Nanobody variants against a GAF domain-containing protein

The target was a GAF domain-containing protein from Alphaproteobacteria.

Target sequence: MTPFETCLAALRQPGPPQALFEVVDRALAETVGHKLFTLLYVAPSGKRVKRIYTNMPKEYPVGGYKEITDSPWHQRVIQGRQAWVGHDAKDIAWAFFDHELIVSLGCESAVNVPVIYAGRVLGTLNLLDAAGHYRDSDVTEIEPFAALLIGPFLDAIAADPGHGA

Starting nanobody, numbered sequentially rather than by an antibody scheme: QVQLQESGGGLVQPGGSLRLSCAASGFTISDDIMSWVRQAPGEGREWVSSIMADSDRTWYADSVKGRFTIARDNVKNTLYLLMDSLKSDDTAVYYCAKGDLSEPGAGPMYWGQGTQVTVSS

Co-folded model of the target and the binder:
């Protein structure tokens, strides 16, 4: 089975969405590769995001809200519904507040793909790796996997208490 | 309730030293990545330093590398920033922040109230 077909099989299984996230993580590692992989949803207020999956839980734990800022990145990816590709450490510095921490983990390129349903960005699928690892064409390879996450993201948003603490 | 309280700021001459403290309550400081962030007048917030949960791994912005040291005391549940060789460019309000800084287009929900550091020439 292809990596995507493995994710389709996992999608049909009973259980918590964590199991699907882990299969998607491995499938994307085989398809495009990554050192850091995270999933975040946009909370119901539209003002906060929450990480619900990470492959580096010590550095980037799940849980807790982050306050959305009106940045050029947010305008492109969330408001504009466009994927973003950062090719090197300079691009990482443009997008990430703590870019020097990210670079110290060996991450100097990134792909951020919005999870979109009916024109609404539900959240993002994020891959990071060494400089020059990602190309603009990788978005096409990743987008089908983002579509598999619509259901779990809608469930997470519906379960969100709506006011954060 | 998560609370963060910074202290130790003040007026210092160039080349001087300060130690900032951040007392944490409502969580165990070793359970999360902790950071110092600063904001100079008329500027956006700038990441200064982070320390990893459950380890001694630390990171610093290039502007402070070799001059600042981040540390924590798990017994006192307190984060520290030791600042040496201070320059006028270090003048800012310094904030302690809990958790997740590595999100494009987003920042941490939990900040302290800040402590003013002023380096007068």
């Amino acid at each position: 089975m292809t990596p995507f077909e493995t994710c389709l099989a996992a999608l049909r299984q009973p259980g918590p969405p964590q199991a699907l996230f882990e299969v998607v993580d491995r499938a994307l590692a085989e398809t495009v590769g990554h050192k850091l992989f995270t999933l975040l949803y946009v909370a119901p207020s539209g003002k906060r995001v929450k990480r619900i999956y990470t492959n580096m839980p010590k550095e980037y734990p799940v849980g807790g809200y982050k306050e959305i800022t009106d940045s050029p990145w947010h305008q492109r990816v969330i408001q504009g519904r466009q994927a973003w590709v950062g090719h090197d450490a300079k691009d990482i510095a443009w997008a990430f507040f703590d870019h020097e921490l990210i670079v110290s983990l060996g991450c100097e390129s990134a792909v951020n793909v919005p999870v979109i349903y009916a024109g609404r960005v539900l959240g993002t699928l994020n891959l990071l790796d060494a400089a020059g690892h990602y190309r603009d064409s990788d978005v096409t390879e990743i987008e089908p996997f983002a579509a598999l996450l619509i259901g779990p993201f809608l469930d997470a948003i519906a379960a969100d208490p709506g006011h954060g603490a | 309730q998560v609370q963060l309280q910074e202290s130790g700021g003040g007026l210092v001459q160039p080349g001087g030293s300060l130690r900032l403290s951040c007392a944490a309550s409502g969580f165990t400081i070793s359970d999360d990545i902790m950071s110092w962030v600063r904001q100079a007048p008329g500027e956006g917030r700038e990441w200064v330093s982070s320390i990893m949960a459950d380890s001694d791994r630390t990171w610093y912005a290039d502007s402070v590398k070799g001059r600042f040291t981040i540390a924590r005391d798990n017994v006192k549940n307190t984060l520290y920033l030791l600042m040496d060789s201070l320059k006028s460019d270090d003048t800012a309000v310094y904030y302690c922040a809990k958790g997740d800084l590595s999100e494009p287009g987003a920042g941490p929900m939990y900040w302290g109230q800040g402590t003013q550091v002023t380096v007068s020439s």

All structures and binding effects described here were computed, and none was measured.

The first step made two swaps in CDR3 of the starting template, G105F and M109D. Gly105 had formed backbone hydrogen bonds with target Thr69, and Met109 had rested against target Arg48, Tyr65 and Glu67. Predicted affinity was far lower, and the template stayed as it was. The variant could not be placed reliably on the target, and the loss could not be divided between the two swaps.

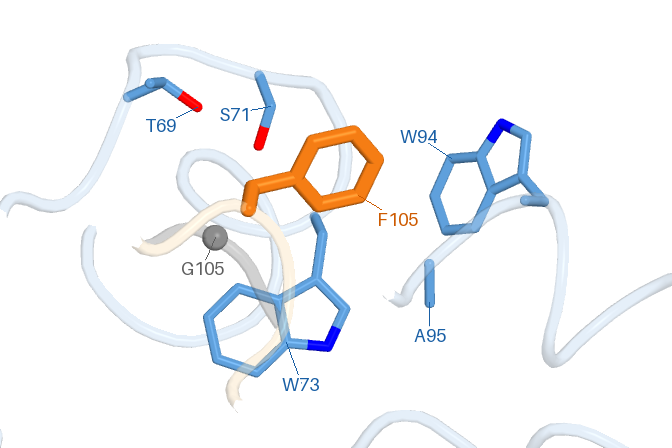
G105F near target Thr69, Trp73 and Ala95, with the old side chain in gray, the new one in orange and target residues in blue. Each close-up shows one of several predicted models, with close polar atoms joined by dashes; the text goes by what most predictions agree on, which may be fewer bonds.

The next step paired R57K in CDR2 with M109E. Arg57 had made a salt bridge to target Glu59, while Met109 lay on the target patch around Tyr65. Predicted affinity was about the same, and neither swap was kept. Lys57 only grazed Glu59, whereas Glu109 leaned on Tyr65 and hydrogen-bonded to its backbone. Either both changes mattered little or they offset each other.

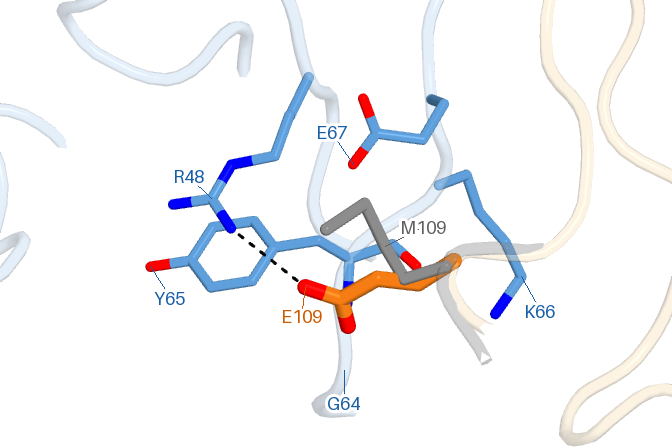
M109E beside target Arg48, Tyr65 and Glu67.

M109E was then made alone, again replacing the methionine that touched target Arg48, Tyr65 and Glu67. This left predicted affinity essentially unchanged, and Met109 stayed. Glu109 lay against Tyr65 with a hydrogen bond between their backbones, which may have made up for the lost packing. By comparison with the previous step, the binder's Arg57 salt bridge also seemed to contribute little.

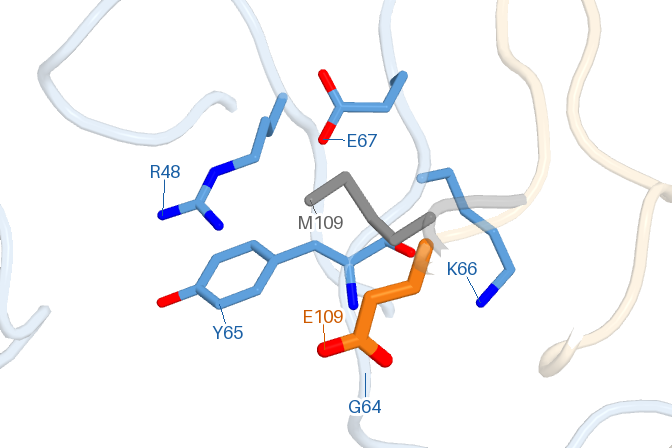
M109E with target Arg48 and the stretch from Gly64 to Glu67.

G105T put a small, branched side chain on the glycine whose backbone bonded to target Thr69. The variant was a far poorer predicted binder and was dropped. Its modelled position was too uncertain to give contacts. Glycine allows close approaches and backbone angles that threonine resists, and the loop probably depended on that freedom.

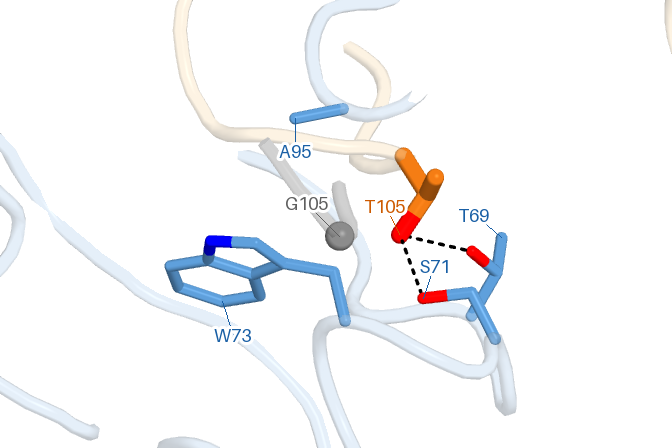
G105T among target Thr69, Ser71, Trp73 and Ala95.

P104L replaced the neighboring proline, which had nestled against target Trp73, Ala95 and Phe96. Predicted affinity came out far lower, so Pro104 remained. No dependable bound structure emerged. Since leucine is also hydrophobic, the site likely needed the compact shape of the proline ring or the bend it imposed on CDR3.

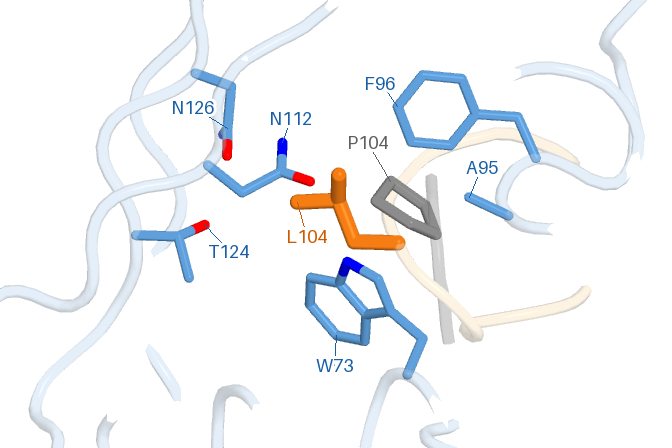
P104L facing target Trp73, Ala95 and Phe96.

Another step combined A106W and Y110I in CDR3. Ala106 had touched target Lys66, and Tyr110 had no consistent partner on the target. The pair gave a poorer predicted binder and was set aside. With no trustworthy model of the complex, crowding by the tryptophan and loss of loop support from the tyrosine both remained possible.

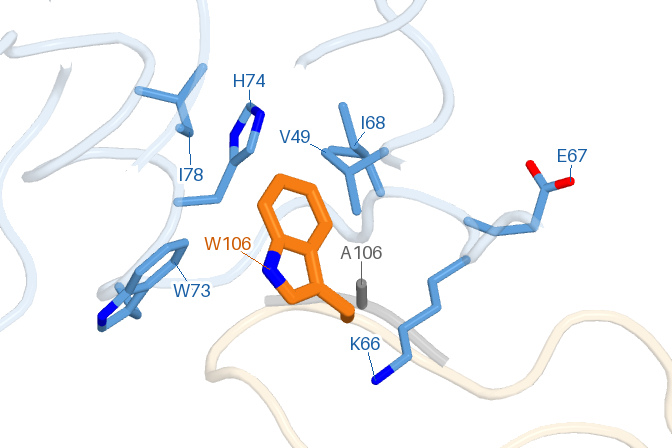
A106W near target Lys66, Ile68 and Trp73.

A106Q changed only the alanine beside target Lys66. Predicted affinity was lower, and the template kept Ala106. This variant's placement was also uncertain. Glutamine and tryptophan differ in chemistry but both exceed alanine in size, which suggested limited room here, although tryptophan was never tested alone.

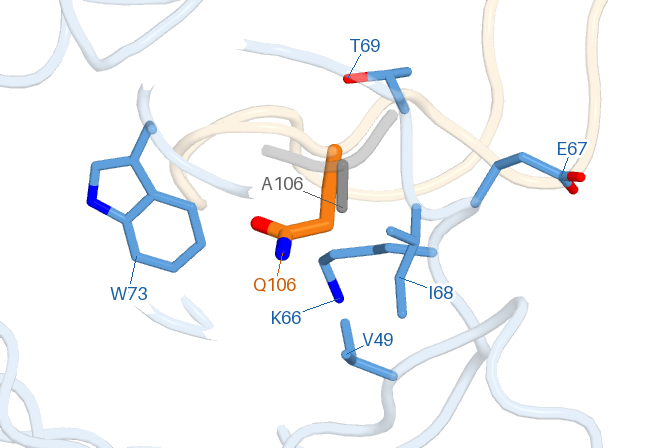
A106Q alongside target Lys66, Glu67, Ile68 and Thr69.

G107L added a hydrophobic side chain to a CDR3 glycine whose backbone was hydrogen-bonded to that of target Glu67. Predicted affinity was higher, and this variant became the template. Leu107 preserved the bond and also reached target Thr69. The added packing plausibly outweighed the loss of a backbone hydrogen bond from binder Ser102 to target Asp98.

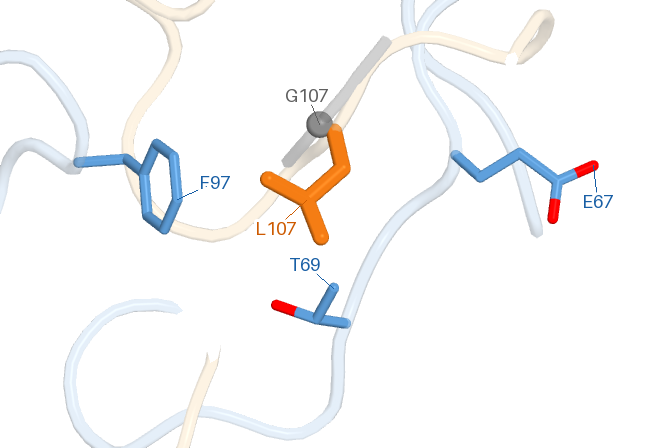
G107L with target Glu67, Thr69 and Phe97.

On that template, G105H replaced the glycine bonded to target Thr69. The result was a poorer predicted binder, and Gly105 was retained. His105 kept the Thr69 bonds, touched target Ser71, Trp73 and Ala95, and hydrogen-bonded to the backbones of target Trp94 and Ala95. These richer contacts did not explain the loss. Strain from fitting a side chain here would, however, be consistent with the histidine, threonine and phenylalanine variants alike.

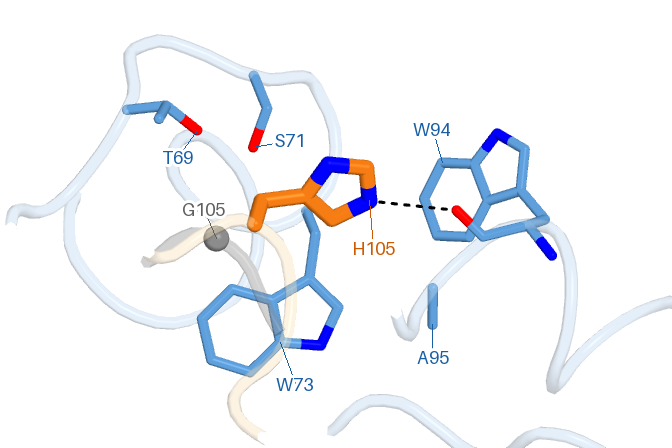
G105H among target Thr69, Ser71, Trp73, Trp94 and Ala95.

The following step joined I33V in CDR1 with M52E in CDR2. Ile33 had only brushed target Glu59, and Met52 had lain against target Lys58 and Glu59. Together they made a better predicted binder, and both entered the template. Val33 met target Pro61, while Glu52 stayed against Lys58, a favorable neighbor for an acid, though it also sat near the like charge of Glu59. Elsewhere, binder Asp100 gained a backbone hydrogen bond to target Lys66, and binder Trp59 lost its hydrogen bond to target Ser104. Either the new packing or the charge may have helped, since neither swap was isolated.

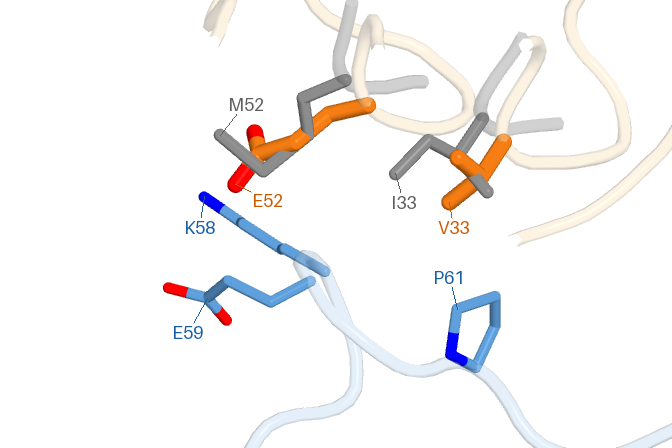
M52E and I33V beside target Lys58, Glu59 and Pro61.

S102G removed a CDR3 side chain that, in this template, touched target Tyr60 and hydrogen-bonded to both it and target Asp98. Predicted affinity was higher, and the swap was carried forward. Gly102 made only glancing contact with target Arg51, Tyr60, Phe96 and Asp98, so direct contacts did not account for the gain. A more flexible backbone may have let the adjacent loop residues settle better.

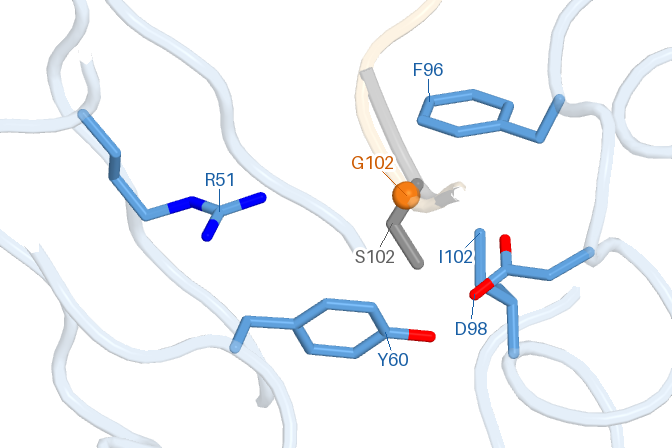
S102G surrounded by target Arg51, Tyr60, Phe96 and Asp98.

P108F exchanged a CDR3 proline resting on target Lys66 for a large aromatic residue. This was a much poorer predicted binder, and the template was left alone. The variant had no well-defined position on the target. Proline may have held the loop in shape, or the phenyl ring may have been too bulky for the space.

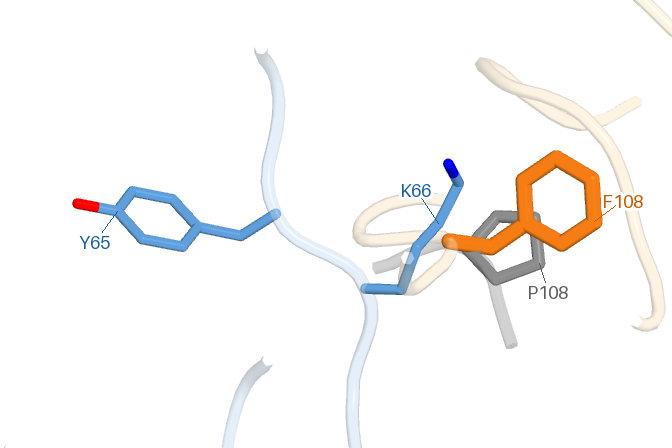
P108F laid onto the earlier design's pose, next to target Tyr65 and Lys66.

S50D introduced an acid in CDR2, where serine had scarcely reached target Leu101. The swap gave higher predicted affinity and joined the template. Asp50 packed against that leucine, although it lay near the like charge of target Asp98. Binder Leu101 lost a backbone hydrogen bond with Asp98, and binder Ala106 and Pro108 no longer pressed on target Lys66. Closer packing at position 50 may have helped, but the contacts gave no clear explanation.

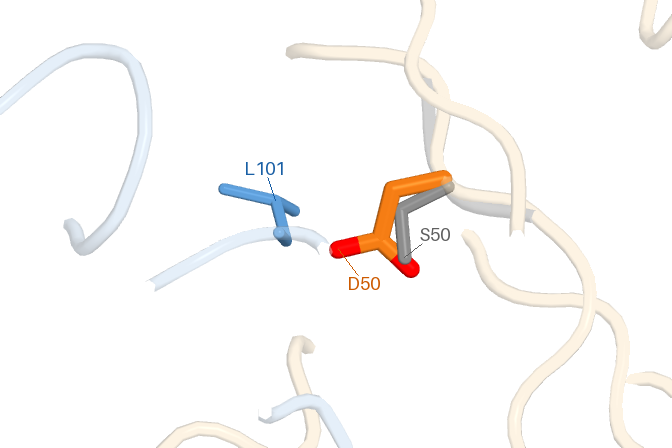
S50D next to target Leu101.

D100N turned a CDR3 acid into a neutral amide of similar size. Asp100 had formed salt bridges with target Arg51 and Lys66, touched target Tyr60 and made a backbone hydrogen bond to Lys66. Predicted affinity was far lower, so the aspartate stayed. No reliable complex was obtained, but because the shape changed so little, the missing negative charge was the likely cause.

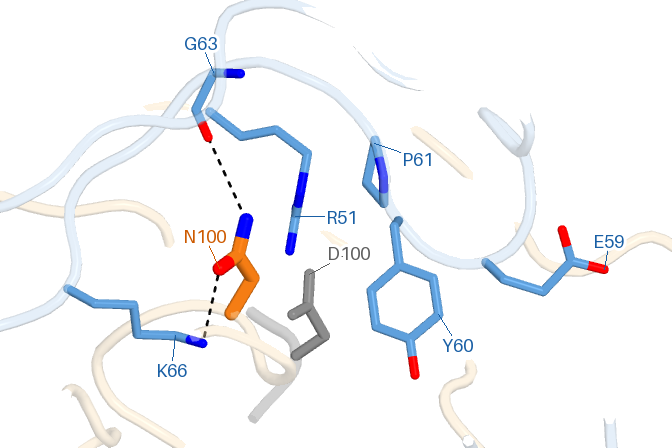
D100N near target Arg51, Tyr60 and Lys66.

D100R and E103L were then made together. Asp100 had paired with target Arg51 and Lys66, while Glu103 had formed its own salt bridge to Arg51 and lain against target Leu40, Arg51 and Lys66. The variant was a far poorer predicted binder and was not kept. Its binding arrangement was unresolved. Removing both acids and bringing an arginine toward a positive patch probably turned attraction into repulsion, though the share due to E103L was unknown.

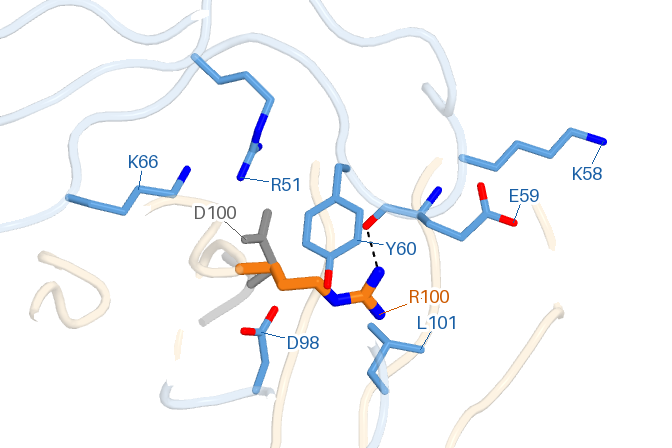
D100R with target Arg51, Tyr60, Lys66 and Asp98.

The best design overall was the template carrying I33V, S50D, M52E, S102G and G107L. It was a far better predicted binder than the starting nanobody, and its interface was modelled with confidence.

Final sequence: QVQLQESGGGLVQPGGSLRLSCAASGFTISDDVMSWVRQAPGEGREWVSDIEADSDRTWYADSVKGRFTIARDNVKNTLYLLMDSLKSDDTAVYYCAKGDLGEPGALPMYWGQGTQVTVSS

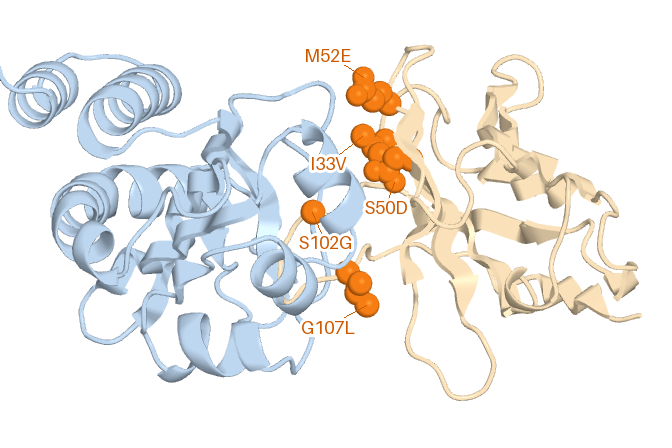
The whole final complex, with the target in pale blue, the binder in pale orange and the side chains that differ from the start as orange spheres.

The predictions favored a binder whose CDR3 presented acids to target Arg51 and Lys66. The evidence was strongest for Asp100, with Glu103 supported mainly by its contacts. They also favored a compact loop, with Pro104 against target Trp73 and Phe96, Gly105 bonded to target Thr69, glycine at 102, alanine at 106 and proline at 108. Position 107 benefited from a hydrophobic side chain, as leucine reached target Thr69 and Phe97 in the final model while keeping its backbone bond to target Glu67. Position 109 accepted methionine or glutamate.

Outside CDR3, the predictions preferred Asp50 against target Leu101, and the combination of Val33 by target Pro61 with Glu52 by target Lys58, even though both acids had acidic neighbors on the target. Binder Trp47 and Trp59 covered the target helix around Leu101 but were never varied, and position 57 appeared to tolerate lysine. The changes to avoid, on these predictions, were removing the charge at binder position 100, replacing the prolines at 104 and 108, and adding bulk at 105 or 106.